# Recognizing a bacterial VOC family protein with a helical minibinder

A small helical binder must fit rigid rods against an uneven surface, covering nonpolar side chains without stranding polar groups away from water. The site here, on a bacterial VOC family protein, is built from strands and loops that mix aromatic, aliphatic and charged residues.

Target sequence: MAHGVVHFEIPATDPDKVADFYRQLFGWQIDKMSVGESEYWFVMSGPVDEQGAPKESGYINGGLYRRQMPDQTPVNYVDVESVDEYTNKARALGAKVVMEKTPVPGMGWFSLLADPDGNSFGVWQNDTAAG

Starting binder, 63 residues: SLSEAEKELQRLVLRRYAIDLLYGAMLKGRPIDPKVVNAFRKLQKDDPEFLKEFDRVYKEITQ

Modelled complex:
């Protein structure tokens, strides 16, 4: 069974400038939110519903954030039925676990991994009972 | 055990998910279930500076 990318994250030295770049180039809708000194830019690459989810196939929402470490690179998140299962499968295929299965209360579970070439990616499991 | 770099990454990632929770509730008309907020506070217990700011924004959203 194939699994789709459902979220992408882009690190940036100057997130406001990078957000403006993508708004101009692709017409992305990008909303910034701050909580204290912590910032995040929500990226909608296409039309979204009332919950903020993509309305049409082929569009994926993402995020943009201020680079905190110089080696941070873009990360894709893949939707899976079980984070436990896919973390174990990834490990058996030579992946490293960067961040073990972690709950996002009311929404789901994720793990952050690195493939055998060192590229970071995430796996996400929808679960409203997570927590 | 986690290295210092791994602990820092974990903290940053969890902060971003907390912001996503608040953003969804504030801008898309989704209410925040108090049980979900409390579970998130427990998850963030080792990040008190962020929790203080999270609580302030949550209070503003809920009046």
């Amino acid at each position: 069974m194939a699994h789709g990318v459902v979220h992408f994250e882009i690190p940036a030295t100057d997130p406001d400038k990078v957000a403006d770049f993508y708004r101009q180039l692709f017409g992305w809708q990008i909303d910034k939110m701050s909580v204290g000194e912590s910032e995040y830019w929500f990226v909608m690459s296409g039309p979204v519903d009332e919950q903020g989810a993509p309305k049409e196939s082929g569009y994926i929402n993402g995020g943009l954030y201020r680079r905190q470490m110089p080696d941070q690179t873009p990360v894709n998140y893949v939707d899976v039925e079980s984070v436990d299962e896919y973390t174990n499968k990834a490990r058996a295929l030579g992946a490293k676990v960067v961040m073990e299965k972690t709950p996002v209360p009311g929404m789901g579970w994720f793990s952050l991994l690195a493939d055998p070439d060192g590229n970071s990616f995430g796996v996400w499991q929808n679960d409203t009972a997570a927590g | 055990s986690l290295s210092e770099a791994e602990k820092e990454l974990q903290r940053l990632v969890l902060r971003r998910y907390a912001i996503d929770l608040l953003y969804g509730a504030m801008l898309k008309g989704r209410p925040i279930d108090p049980k979900v907020v409390n579970a998130f506070r427990k998850l963030q217990k080792d990040d008190p500076e962020f929790l203080k700011e999270f609580d302030r924004v949550y209070k503003e959203i809920t009046q």

All structures and binding outcomes described here come from computed models of the complex, not from experiment. Each variant is compared with its parent, the best design up to that point, and every edit is in the binder.

## 1. Positions 16 and 19

Methionine in place of Arg16 and threonine in place of Ile19, both in helix 1, are predicted to diminish binding sharply. In the parent, Arg16 forms a salt bridge with target Glu9 and lies against Tyr40 and Tyr65, while Ile19 nestles among target Met33, Val35, Ser38, Glu39, Tyr40 and Phe42. The variant has no reliable docking, plausibly because it gives up both a charge pair and nonpolar bulk.

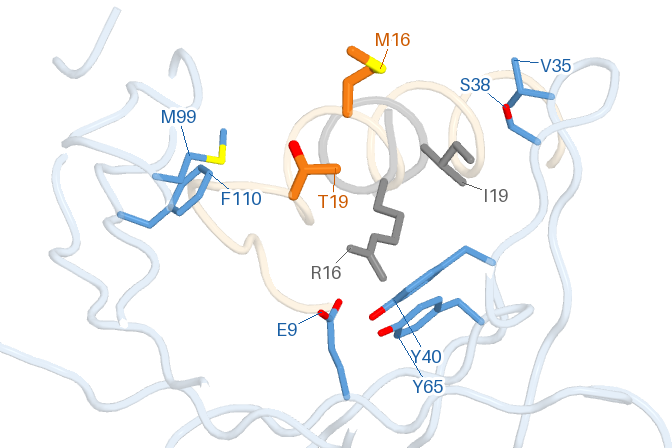
Met16 and Thr19 overlaid on the parent's pose near target Glu9, Val35, Tyr40 and Tyr65, with old side chains gray, new ones orange and target residues blue. These views use one predicted model apiece and draw its polar contacts as dashes; some don't hold up in repeat predictions, and the text doesn't count them.

## 2. Positions 9 and 23

Isoleucine in place of Leu9 and leucine in place of Tyr23 are strongly disfavored by the calculation. Within helix 1, Leu9 only grazes the target, whereas Tyr23 hydrogen-bonds to target Asp31 and rests on Met33 and Phe42. Leucine cannot supply that bond, which may help explain why the complex is no longer modelled with confidence.

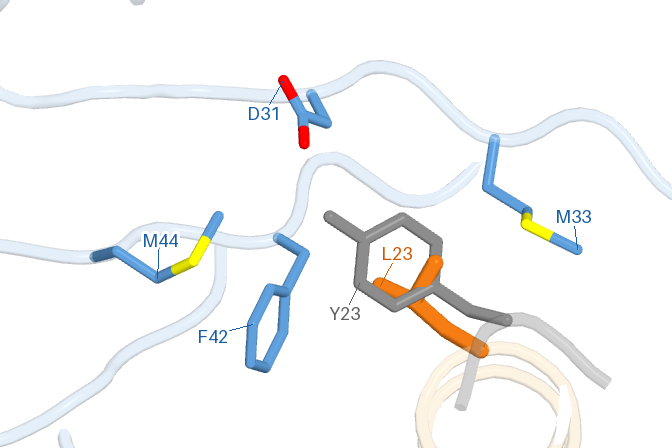
Leucine in place of Tyr23, beside target Asp31, Met33 and Phe42.

## 3. Positions 17 and 50

With glutamine in place of Tyr17 and methionine in place of Phe50, the predicted effect is strongly negative. The parent's Tyr17, in helix 1, meets target Val104, Phe110 and Trp124; Phe50, in helix 3, covers target Val35 and Ser38. No dependable pose emerges. Polar glutamine seems a poor match for its greasy surroundings, though either edit could be responsible.

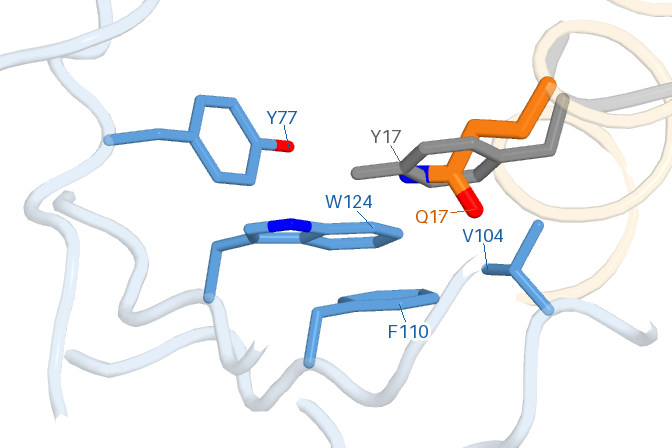
Glutamine in place of Tyr17, overlaid on the parent's pose near target Val104, Phe110 and Trp124.

## 4. Positions 28 and 36

Arginine in place of Lys28 and tyrosine in place of Val36 are expected to hurt badly. Lys28 of helix 1 touches target Gln51, and Val36 of helix 2 fits against the target loop at Pro105 and Gly106. A large ring may crowd that loop, but the variant's placement is too uncertain to tell.

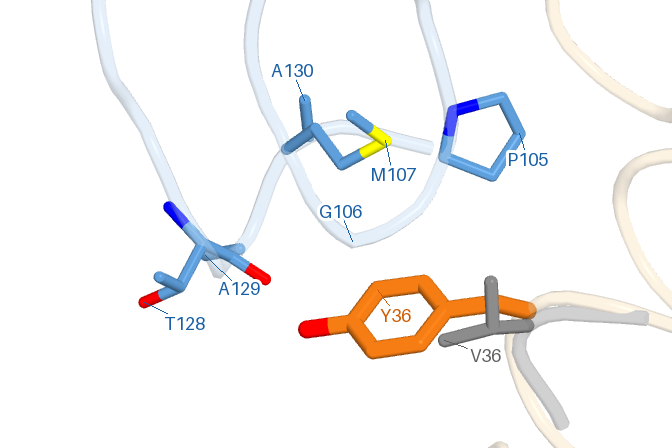
Tyrosine in place of Val36, overlaid on the parent's pose beside target Pro105 and Gly106.

## 5. Positions 8 and 17

Lysine in place of Glu8 and phenylalanine in place of Tyr17 are predicted to boost binding. On helix 1, Glu8 touches target Met69, while Lys8 finds no steady partner. Phe17 keeps the tyrosine's contacts with target Val104, Phe110 and Trp124. Shedding a hydroxyl may make the ring easier to bury, although the charge reversal could also contribute. Both edits carry forward.

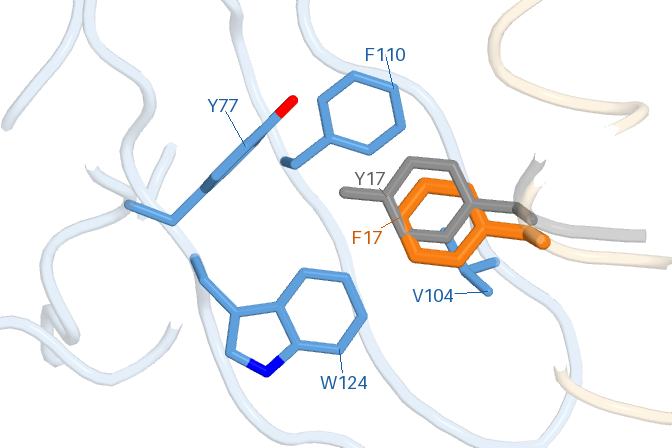
Phenylalanine in place of Tyr17, among target Tyr77, Val104, Phe110 and Trp124.

## 6. Positions 10 and 40

The calculation favors arginine in place of Gln10 together with tryptophan in place of Phe40. Arg10, in helix 1, leans on target Met99 as glutamine does. In helix 2, Trp40 retains target Pro105 and also reaches Val104, suggesting that a broader ring covers more of this nonpolar stretch. Elsewhere, binder Leu12 gains target Met69, and binder Phe17 gains target Tyr77. The pair cannot be separated, and this variant becomes the parent.

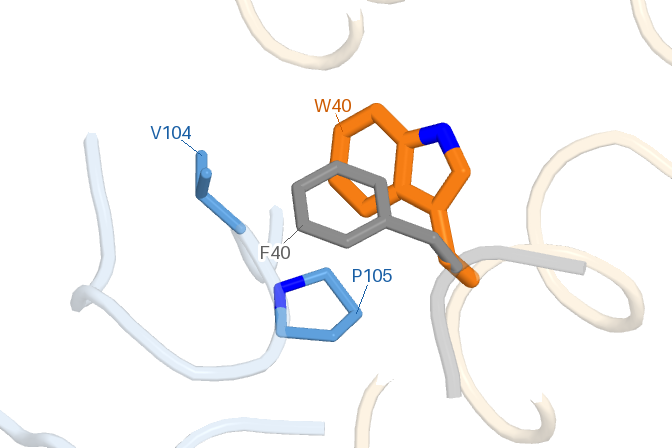
Tryptophan in place of Phe40, beside target Val104 and Pro105.

## 7. Positions 22 and 54

Glutamine in place of Leu22 and tyrosine in place of Phe54 have a large negative predicted effect. In the parent, Leu22 of helix 1 contacts target Met33, and Phe54 of helix 3 just brushes target Val35. The model cannot settle on a docking; added polarity might disturb the interface or the binder's own packing.

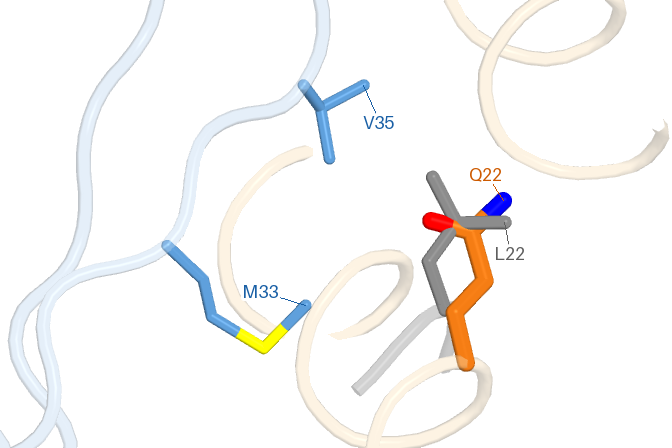
Glutamine in place of Leu22, near target Met33 and Val35.

## 8. Positions 9 and 43

Valine in place of Leu9 and lysine in place of Leu43 are predicted to diminish binding greatly. Leu9 of helix 1 rests on target Met69 in this parent, and Leu43 of helix 2 lies across target Pro103 and Pro105. No trustworthy pose remains. Valine has less reach, and lysine brings a charge to proline rings that offer it no partner, so both are plausible causes.

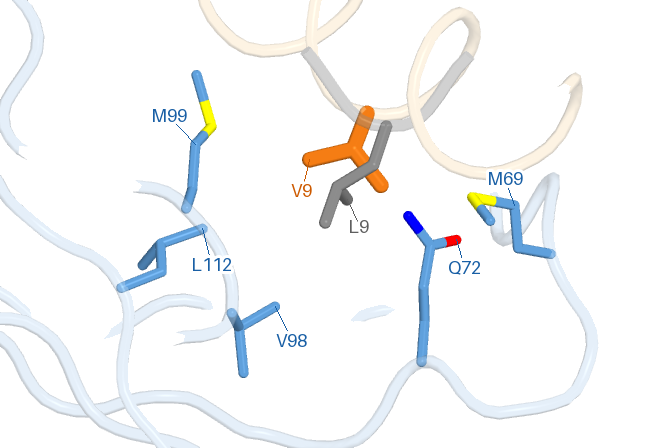
Valine in place of Leu9, overlaid on the parent's pose near target Met69, Val98 and Leu112.

## 9. Positions 15 and 50

Lysine in place of Arg15 and isoleucine in place of Phe50 are heavily disfavored by the calculation. Lys15, in helix 1, packs against target Ser38, which arginine only skims. Ile50, in helix 3, keeps target Val35 but loses Ser38. Binder Leu14, Leu21 and Glu49 gain contacts, while binder Leu12, Ile19 and Leu22 lose some. This suggests a shifted fit, but does not explain the size of the penalty.

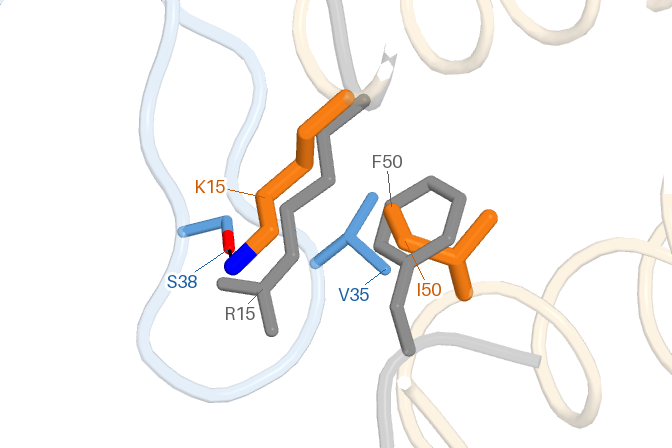
Ile50 and Lys15 near target Val35 and Ser38, with the parent overlaid on the new pose.

## 10. Positions 13 and 54

With isoleucine in place of Val13 and tyrosine in place of Phe54, predicted binding is essentially unchanged. Ile13, in helix 1, keeps target Phe110 but loses Met99, while Tyr54 settles against target Val35. Binder Met26 gains target Met33, and binder Phe17 loses target Tyr77. The parent stays. Since Tyr54 is tolerated here, Gln22 is the likelier liability in variant 7.

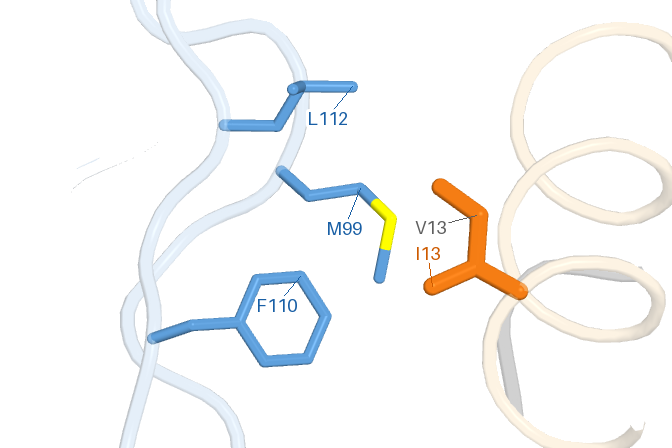
Isoleucine in place of Val13, near target Met99, Phe110 and Leu112.

## 11. Positions 17 and 54

Isoleucine in place of Phe17 and lysine in place of Phe54 are expected to hurt severely. The parent's Phe17 spans target Tyr77, Val104, Phe110 and Trp124, a patch that short, branched isoleucine may fill poorly. Phe54 hardly reaches the target, but a charge there could unsettle the binder's fold. The docking is too doubtful to distinguish these possibilities.

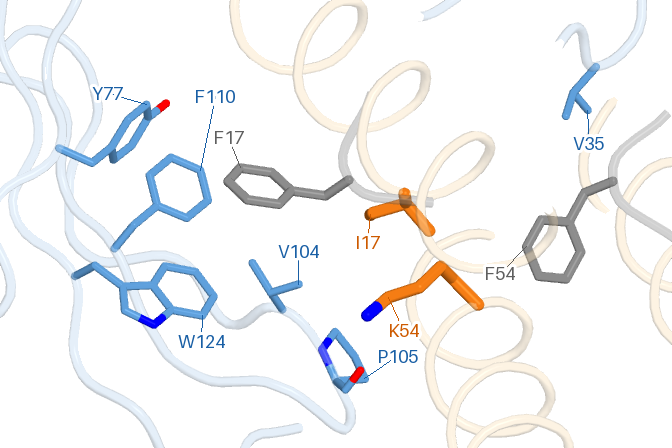
Ile17 and Lys54 overlaid on the parent's pose, with target Val35, Tyr77, Phe110 and Trp124.

## 12. Positions 13 and 43

The predicted effect of isoleucine in place of Val13 and glycine in place of Leu43 is strongly negative. Val13 ordinarily meets target Met99 and Phe110, and Leu43 covers target Pro103 and Pro105; the variant yields no credible pose. Because variant 10 tolerates Ile13, suspicion falls on glycine, which removes the side chain over the prolines and tends to destabilize helices.

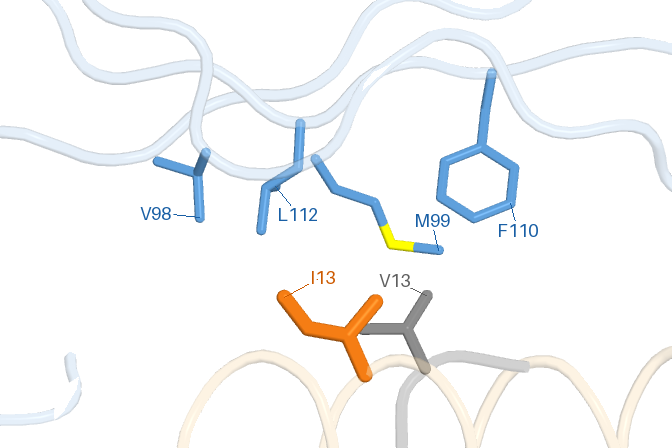
Isoleucine in place of Val13, with target Val98, Met99, Phe110 and Leu112.

## 13. Positions 22 and 27

Tyrosine in place of Leu22 and threonine in place of Leu27 are predicted to diminish binding substantially. Both lie in helix 1, where Leu22 contacts target Met33 and Leu27 skirts the target loop from Glu50 to Gly52. These modest contacts do not account for the loss of a reliable docking; the leucines may also support the binder's fold.

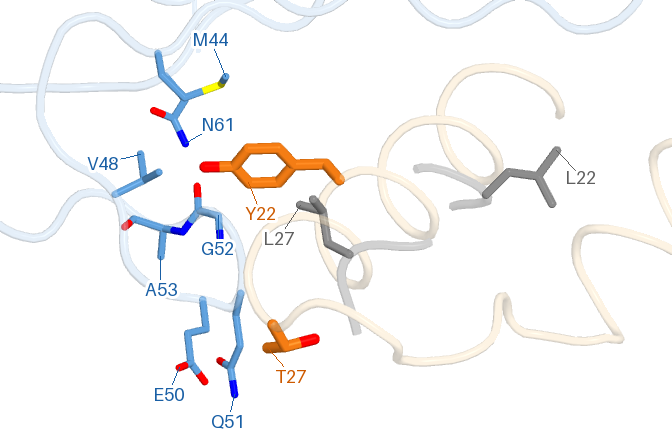
Tyr22 and Thr27 overlaid on the parent's pose, with target Met44, Glu50, Gln51 and Gly52.

## 14. Positions 5 and 17

Isoleucine in place of Ala5 and methionine in place of Phe17 are expected neither to help nor to hurt appreciably. Position 5, early in helix 1, remains at the fringe of target Met69. Met17 holds target Val104 and Phe110 but lets go of Tyr77 and Trp124. A flexible nonpolar chain can apparently stand in for the ring, at least alongside Ile5. The parent is retained.

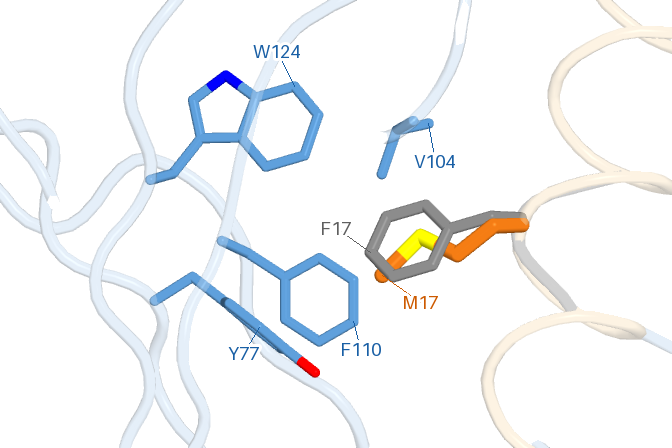
Methionine in place of Phe17, among target Tyr77, Val104, Phe110 and Trp124.

## 15. Positions 9 and 39

Isoleucine in place of Leu9 and valine in place of Ala39 are disfavored by the calculation. Ile9 keeps target Met69 and adds Val98; Val39, in helix 2, keeps target Pro105 and adds Gly131. Binder Leu12, however, loses target Met69. The added contacts bring no net benefit, perhaps because both new side chains branch next to the backbone, which suits helices less well.

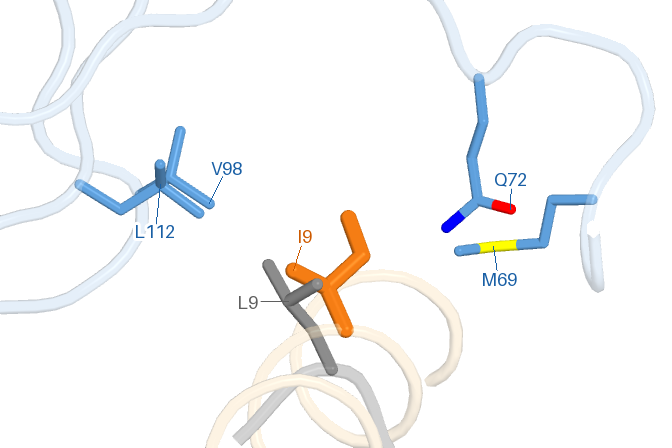
Isoleucine in place of Leu9, near target Met69, Gln72 and Val98.

## 16. Positions 20 and 23

Isoleucine in place of Asp20 and arginine in place of Tyr23, both in helix 1, are expected to help. Asp20 holds a carboxylate against target Phe42, whereas Ile20 offers hydrocarbon to target Tyr40, Phe42 and Met107. Arg23 turns the hydrogen bond with target Asp31 into a salt bridge, keeping Phe42 but releasing Met33. Binder Leu21 gains target Met107, and binder Leu22 loses target Met33. Either improved chemical match could underlie the gain, and both edits are kept.

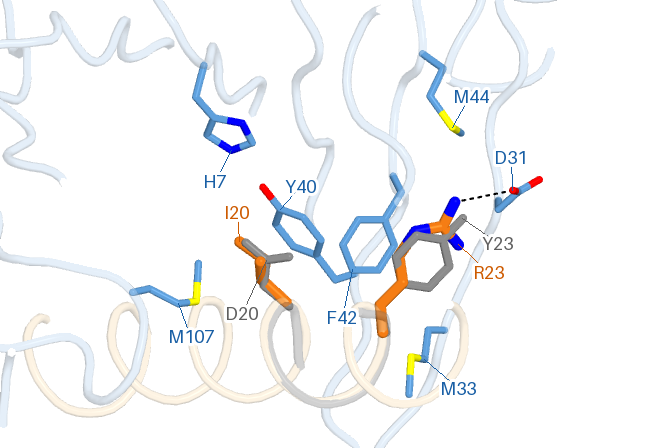
Ile20 and Arg23 with target Asp31, Met33, Tyr40, Phe42 and Met107.

## The resulting design

Variant 16 is the best design overall, confidently modelled and predicted to bind far better than the start. It carries Lys8, Arg10, Phe17, Ile20, Arg23 and Trp40. In this model, Lys8 and Trp40 also hydrogen-bond to the target backbone, at Gln68 and Pro105 respectively.

Final sequence: SLSEAEKKLRRLVLRRFAIILLRGAMLKGRPIDPKVVNAWRKLQKDDPEFLKEFDRVYKEITQ

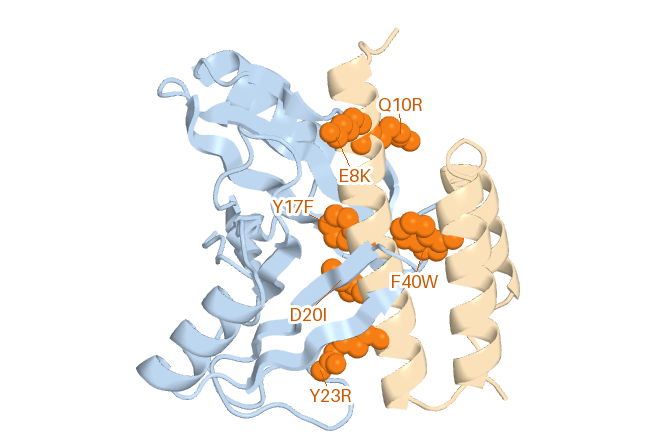
The final complex, with the target pale blue, the binder pale orange and side chains that differ from the start as orange spheres.

## What the target asks of a binder

The predictions favor a helix 1 with a nonpolar face: phenylalanine at 17, or possibly methionine, against target Val104 and Phe110, and isoleucines at 19 and 20 against target Tyr40 and Phe42. Arginines at binder positions 16 and 23 complement this face by pairing with target Glu9 and Asp31.

On the flanks, the favored helix 2 covers the target's Pro103 to Gly106 stretch with compact residues at 36 and 39, tryptophan at 40 and leucine at 43. Helix 3 presents Phe50 to target Val35 and Ser38.

The calculations argue against glutamine or isoleucine at binder position 17, loss of the partners for the target's acids, a bulky ring at 36, lysine or glycine at 43, and replacement of Leu9, Leu22 or Phe50. Because every edit is tested in a pair, these preferences remain inferences about individual positions.